The target is a flagellar basal-body/hook protein C-terminal domain-containing protein from Gammaproteobacteria.

Target sequence: MTVSPIASGIQAFMAAQQKLNVSAEKIAGATLSEGAGAVVEPLIDLRIAEQQAKAAARVIETENATIGSLLDIEV

Starting minibinder sequence: NELKDILKEAFDIAERFEDLQDDIYDDVIKKIGDIADDIEDAIEDGDKSSSKNLEKAKEYGDIKELFKPARKSTSRLASKLEELLDIVDKHH

Modelled complex:
Amino acid sequence: MTVSPIASGIQAFMAAQQKLNVSAEKIAGATLSEGAGAVVEPLIDLRIAEQQAKAAARVIETENATIGSLLDIEV
Amino acid sequence: NELKDILKEAFDIAERFEDLQDDIYDDVIKKIGDIADDIEDAIEDGDKSSSKNLEKAKEYGDIKELFKPARKSTSRLASKLEELLDIVDKHH
């Protein structure tokens, strides 16, 4: 299985999005029934998901610059 | 209201995540997709010497199509968080 850095960056971003989705659903589910104490941990998970997404975006942007340079040279 | 503040932060995070997705799509994935489409068109015109580039181009095109639902899912989630914030405001 060949490893593509751009594919790896996208997969990491999708994982971060899944974490954001799960955490936001926990906040939404607890909001009307449990109150603020129950949603602090999911909020921390949301913050982590954002940091993971930013890291993945940096990988994607780096690979986009590399791919553009390679294709410009060949064509 | 502590609960309202938590919902506001969650909404803000979801919005920043959506902005990040838009930046990636408009500048990174779109450029990769455009290059992949150009290579794929050249191969369909009969240039088989580029088969390795075609496989790379199709991989990035598939990644672009996977990314489209991710953007939609985040936007829907941000809207849902905004609706919950409105409900909490009515109950404060």

All structures and outcomes here are computed predictions, and none has been confirmed by experiment.

With the starting design as the baseline, what does F17V in the binder's first helix do?

Computed binding goes down. The binder's Phe17 lies against the target's Phe13, Ala16, Gln17, Leu20, Ala49, Glu50 and Ala53, whereas the valine mutant cannot be placed reliably on the target. A short, branched side chain may suit this helical site poorly, though there are no dependable new contacts to check. Phe17 stays.

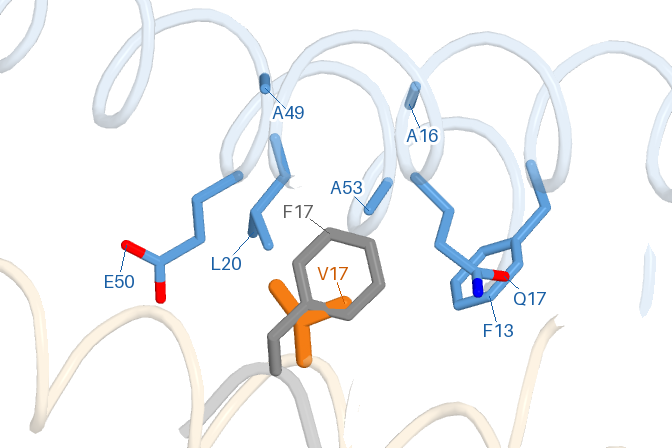
F17V is shown with the old side chain in gray, the new one in orange and target residues, including Phe13, Gln17 and Leu20, in blue. Here and below, any dashes link polar atoms that lie close in one sampled model; the text follows the consensus of the predictions, so the two can differ.

How does I13D, one turn earlier on that helix, fare?

It is expected to hurt badly, so the baseline stands. The binder's Ile13 rests on the target's Leu46, Arg47 and Glu50, and with aspartate no trustworthy arrangement of the complex emerges. The mutation probably removes useful nonpolar surface while putting a negative charge near Glu50.

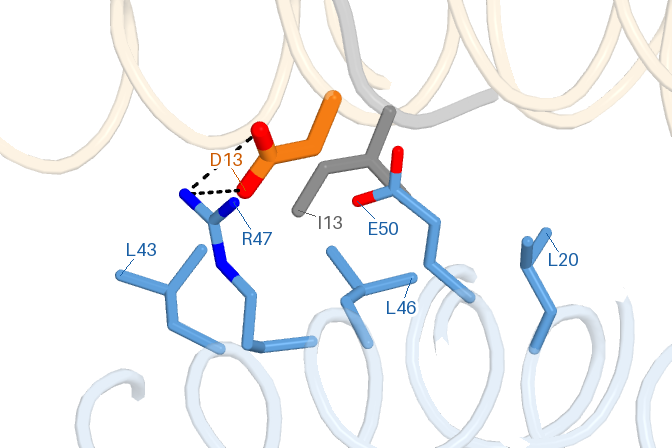
I13D is shown among the target's Leu43, Leu46, Arg47 and Glu50.

What happens with L77T, in the binder's second helix?

Computed binding goes up, and this mutant becomes the baseline. Leucine lies against the target's Asn21 and Ala24, while threonine forms a hydrogen bond to Asn21. Its hydroxyl is plausibly a better partner for that polar amide. Contacts also shift elsewhere, with the binder's Val28 reaching the target's Ile6 and the binder's Leu7 easing away from the target's Thr31.

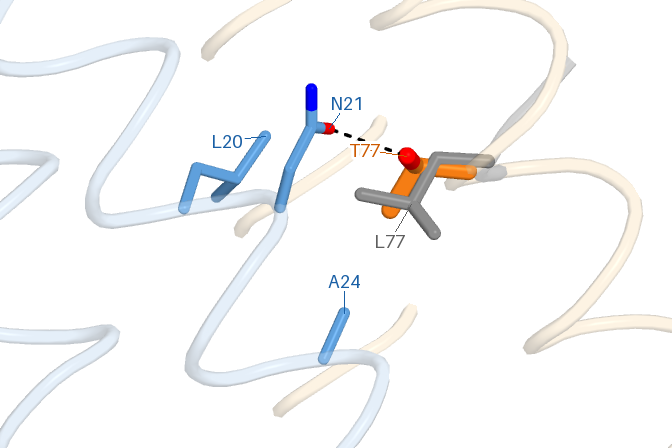
L77T appears beside the target's Leu20, Asn21 and Ala24.

Does L7Q, near the start of the first helix, help or hurt?

Computed binding drops sharply. The binder's Leu7 only grazes the target's Ile27 and Thr31, whereas glutamine packs against Ile27 and hydrogen bonds to its backbone. These local gains do not explain the result. The cost may lie farther away, where the binder's Lys31 loses its contacts with the target's Ile67 and the backbone of Asn64. Leu7 is kept.

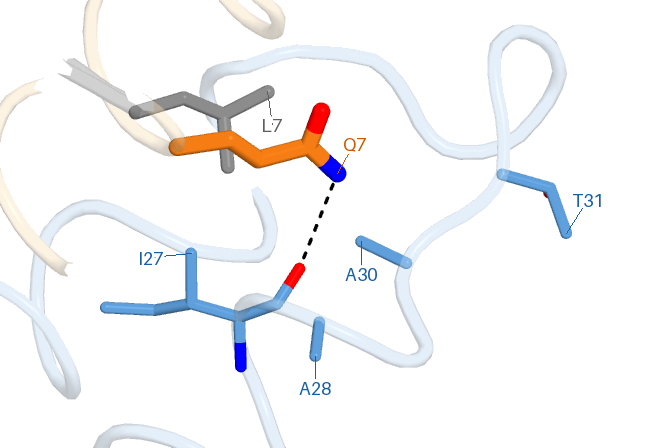
L7Q is drawn with the target's Ile27, Ala28 and Thr31.

What comes of combining I6S and R16K in the first helix with I63V in the second?

The combination is expected to hurt and is dropped. The binder's Ile6 sits against the target's Val39 and Leu43, which serine hardly reaches. The binder's Arg16 forms a salt bridge with the target's Glu50, which lysine only brushes. At binder position 63, valine keeps the target's Ile10 but loses Ala7. Every mutation thins a contact, so none can be blamed alone.

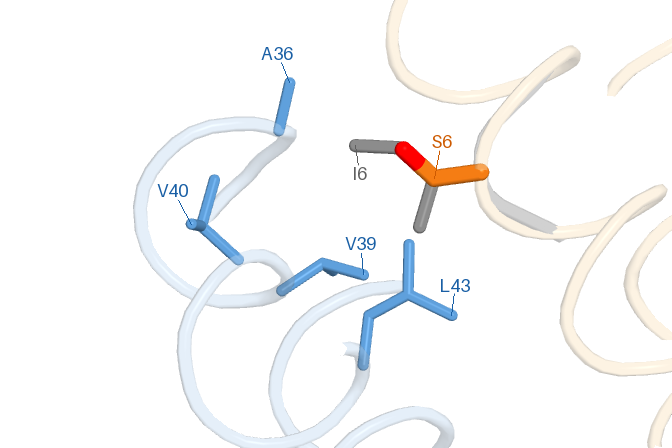
I6S is shown facing the target's Ala36, Val39 and Leu43.

How does L7M compare with the baseline?

Computed binding goes down. Methionine settles onto the target's Ile27 and Thr31, which the binder's Leu7 merely skims, while the binder's Lys31 loses its hydrogen bonds to the target's Asn64. As with glutamine, closer local contact accompanies distant losses, hinting that a longer side chain here alters how the helix sits. Leucine remains.

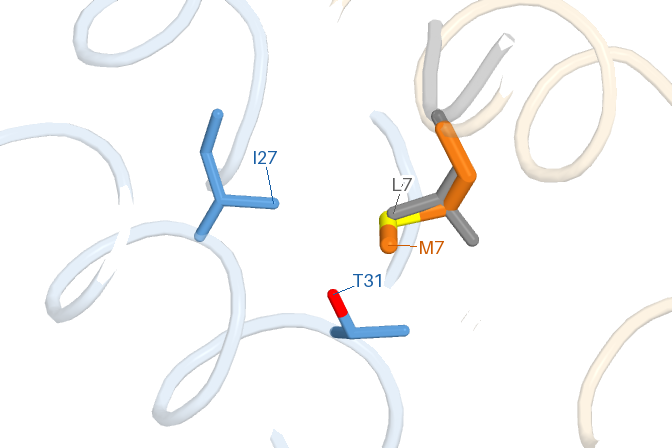
L7M appears next to the target's Ile27 and Thr31.

What is the effect of E9N and R16K in the first helix together with K52P in the second?

Computed binding falls steeply, and the baseline is unchanged. Asparagine at binder position 9 still touches the target's Leu43 but lacks glutamate's salt bridge to Arg47. Lysine at 16 again gives up the bridge to the target's Glu50. Binder position 52 has no lasting target contact with either residue, although proline can disrupt a helix. Lost charge pairing and a disturbed fold could both contribute.

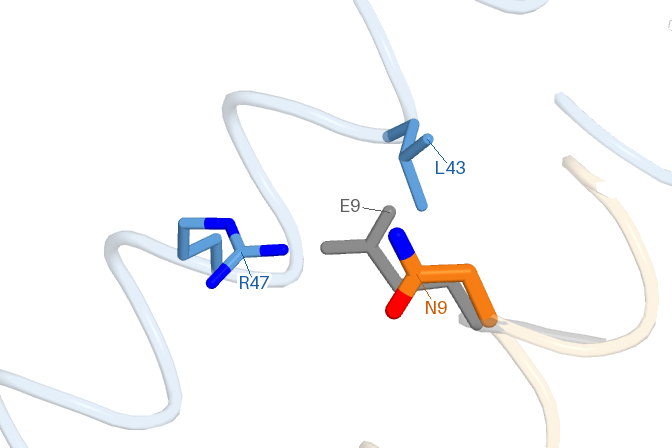
E9N is drawn beside the target's Leu43 and Arg47.

What about R16H on its own?

This mutation is expected to hurt. Histidine replaces the binder's salt bridge to the target's Glu50 with a hydrogen bond and leans on the target's Lys54. Being shorter and mostly uncharged, it probably complements Glu50 less well than arginine does. Lysine also misses the bridge, so reach and shape may matter alongside charge. Arg16 is retained.

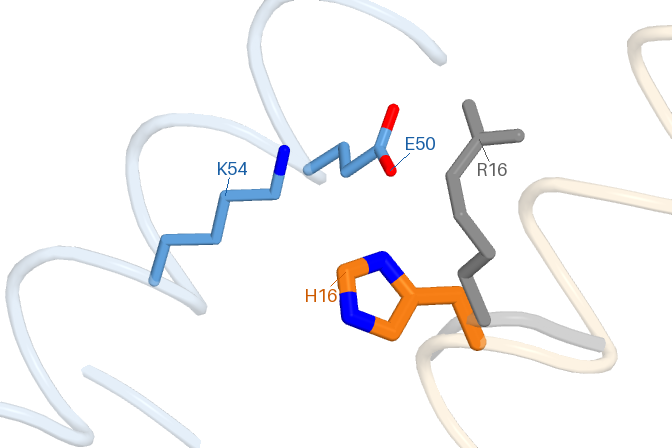
R16H is shown with the target's Glu50 and Lys54.

How does a mutant with D23Y and I32M in the first helix and L66K in the second perform?

Computed binding rises, and all three mutations join the baseline. The binder's Asp23 has no consistent partner, but tyrosine lies against the target's Glu61. Methionine at 32 keeps isoleucine's contact with the target's Ile67 and extends to Ile6 and Ile10. Lysine at 66 touches the target's Met14, as leucine does. Broader packing is a plausible reason for the gain, though no single mutation can be credited.

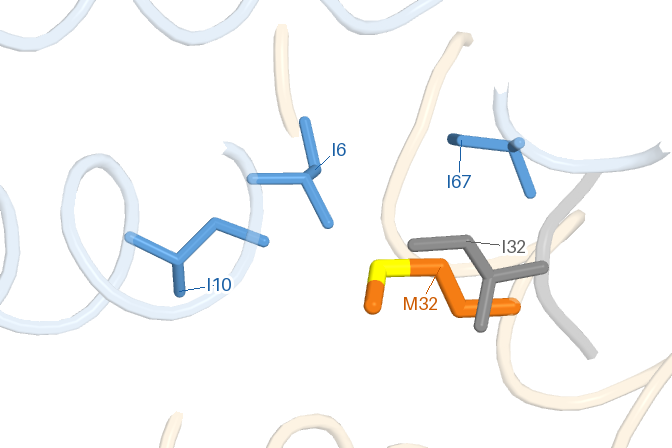
I32M appears among the target's Ile6, Ile10 and Ile67.

What follows from F17A and Q21N in the first helix plus N53S in the second?

Computed binding stays about level, and the baseline is kept. Alanine at binder position 17 gives up most of the ring's contacts but still touches the target's Leu20, and its backbone hydrogen bonds to the target's Gln17. Asparagine at 21 preserves contact with the target's Phe13, while serine at 53 loses a faint touch on Leu71. The contacts do not explain why this is tolerated when F17V is not, but the ring appears dispensable in this setting.

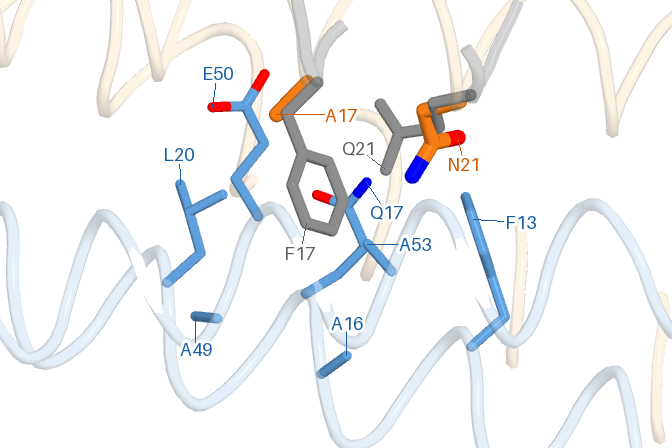
F17A and Q21N are drawn with target residues including Phe13, Gln17 and Leu20.

Which way does the prediction move when N53S accompanies the first-helix mutations I24M and M32Q?

Computed binding goes far down, and none is adopted. Methionine at binder position 24 meets the same target residues as isoleucine: Phe13, Ala57 and Ile60. Serine at 53 again has no stable partner. Glutamine at 32 trades packing on the target's Ile6, Ile10 and Ile67 for a hydrogen bond to Asn64, and the binder's Lys31 loses both Asn64 and Ile67. Uncovering that hydrophobic patch is a likely cost, though it is not tested separately.

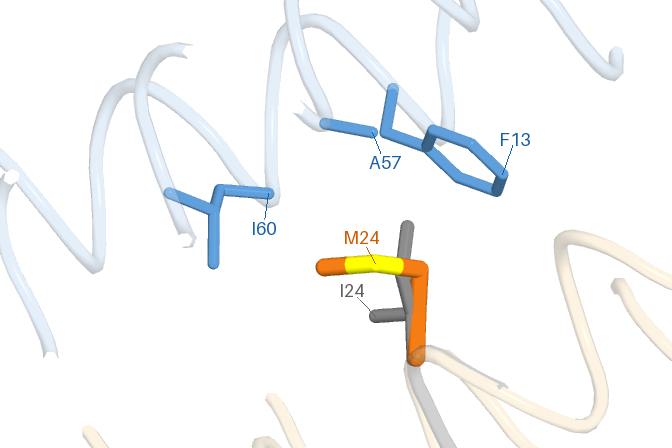
I24M is shown against the target's Phe13, Ala57 and Ile60.

What does F67W do in the binder's second helix?

It is expected to help, and Trp67 enters the baseline. Both rings rest on the target's Phe13 and Met14, so the partners alone do not explain the gain. The larger indole may cover this nonpolar surface more fully. Elsewhere, the binder's Lys80 reaches the target's Ala28, while the binder's Asp27 comes near the similarly charged Glu61 of the target.

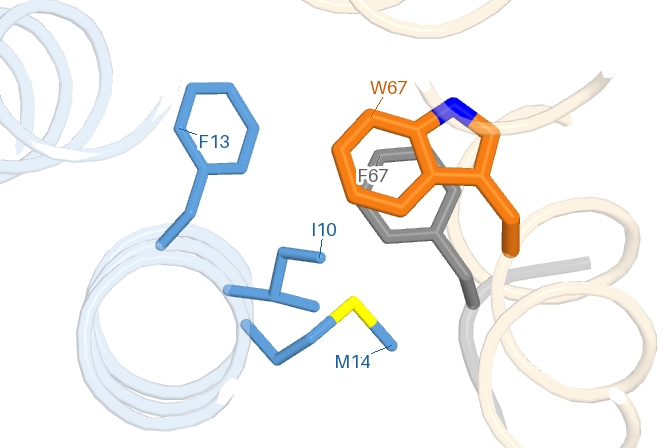
F67W appears with the target's Ile10, Phe13 and Met14.

How do F17L and I24H in the first helix fare alongside V88T in the second?

Together they are expected to hurt greatly, so the baseline holds. Leucine at binder position 17 keeps the target's Phe13, Gln17 and Leu20 but loses Ala16, Glu50 and Ala53. Histidine at 24 retains the target's Ala57 and Ile60 and adds Phe13, placing a polar ring in nonpolar surroundings. Threonine at 88 loses a glancing contact with the target's Thr31. The binder's Leu20 also leaves the target's Ala53, Lys54 and Ala57, suggesting that the combination unsettles the middle of the interface.

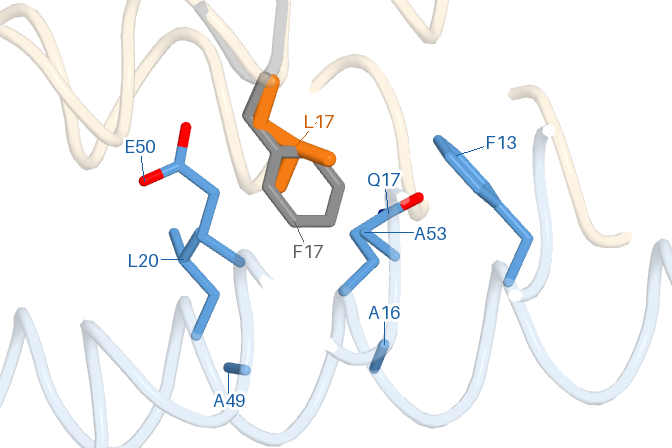
F17L is drawn among target residues including Phe13, Leu20, Glu50 and Ala53.

What happens when E9Y in the first helix is joined by N53L and L84W in the second?

Computed binding declines, and the mutant is set aside. Tyrosine at binder position 9 keeps the target's Leu43 but forfeits the salt bridge to Arg47. Leucine at 53 exchanges a light touch on the target's Leu71 for packing on Leu70. The binder's Leu84 spans the target's Ala28 and Leu32, whereas tryptophan meets only Ala28. Either the lost bridge or the altered fit could outweigh the new packing.

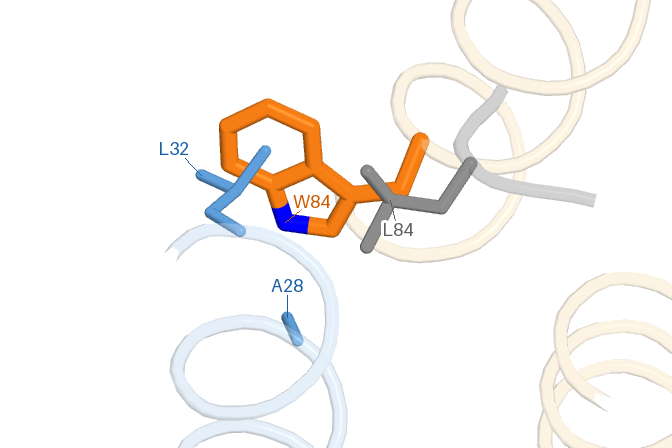
L84W is shown near the target's Ala28 and Leu32.

What is the result of E2F, L3F and I29F, all in the first helix?

Computed binding drops a long way, leaving the baseline in place. The binder's Glu2 and Leu3 both touch the target's Ala36. Phenylalanine at 2 adds the target's Val40, at 3 it adds Thr31, Gly35 and Val39, and at 29 it keeps Ile10. These contacts do not account for the decline. The bulky rings may displace the helix, since the binder's Lys31 loses its hydrogen bond to the target's Asn64 and the binder's Met32 leaves the target's Ile10.

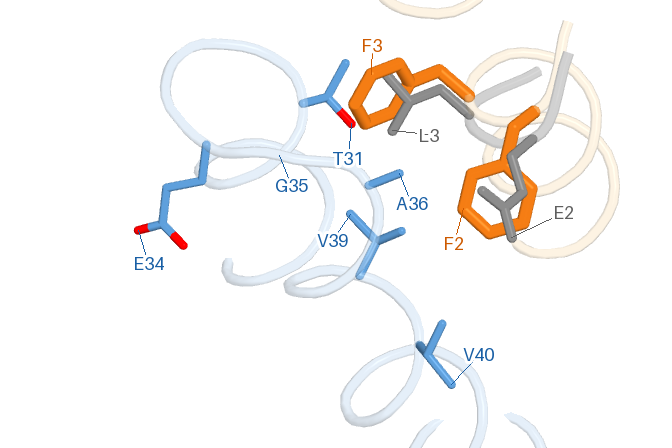
L3F and E2F appear with target residues including Thr31, Ala36, Val39 and Val40.

How does I35V in the first helix, combined with N53S and W67F in the second, compare with the baseline?

It is expected to hurt and is not carried forward. Valine at binder position 35 keeps the target's Ile67 and Leu71 and adds Leu70. Serine at 53 grazes the target's Ile73 instead of Leu71. Phenylalanine at 67 still meets the target's Phe13 and Met14, but the binder's Lys80 loses the target's Ala28. The result fits a preference for tryptophan, although the other mutations may contribute.

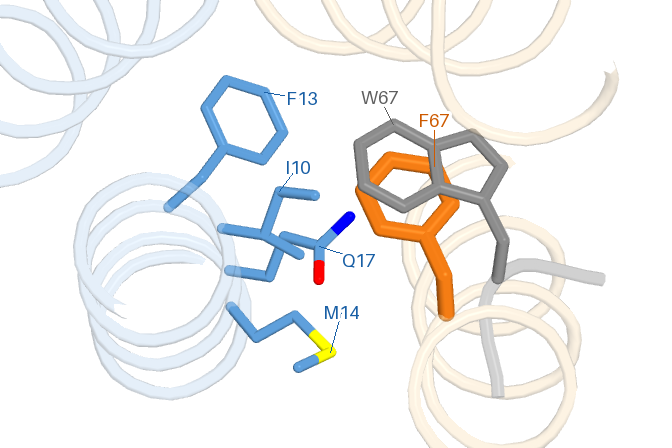
W67F is drawn beside the target's Ile10, Phe13, Met14 and Gln17.

The best design overall carries D23Y, I32M, L66K, F67W and L77T. Its computed binding is far above that of the start, and its interface is predicted with confidence.

Final sequence: NELKDILKEAFDIAERFEDLQDYIYDDVIKKMGDIADDIEDAIEDGDKSSSKNLEKAKEYGDIKEKWKPARKSTSRTASKLEELLDIVDKHH

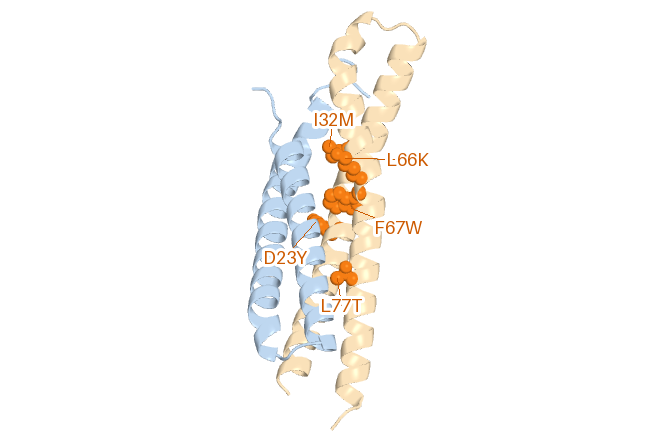
The whole final complex is shown with the target in pale blue, the binder in pale orange and the side chains that differ from the start as orange spheres.

For this target, the predictions favor a long nonpolar face with well-placed polar partners. On the binder's first helix, Ile6, Ile13, Phe17, Leu20, Ile24, Val28, Met32 and Ile35 supply much of that face. Single mutations support isoleucine over aspartate at 13 and phenylalanine over valine at 17, although alanine at 17 is tolerated in one combination. On the second helix, they support tryptophan at 67 against the target's Phe13 and Met14, and a small hydrogen-bonding threonine at 77 beside the target's Asn21. The binder's Tyr23, Met32 and Lys66 are favored as a group.

The predictions also favor keeping the binder's Glu9 and Arg16 paired with the target's Arg47 and Glu50, and the binder's Lys31 within reach of the target's Asn64. They argue against breaking those pairs or putting polar side chains at binder positions 6, 13, 24 and 32, though much of that evidence comes from combined mutations. They also disfavor longer side chains at binder position 7 and phenylalanines together at 2, 3 and 29, where added local contact comes with losses elsewhere and lower computed binding.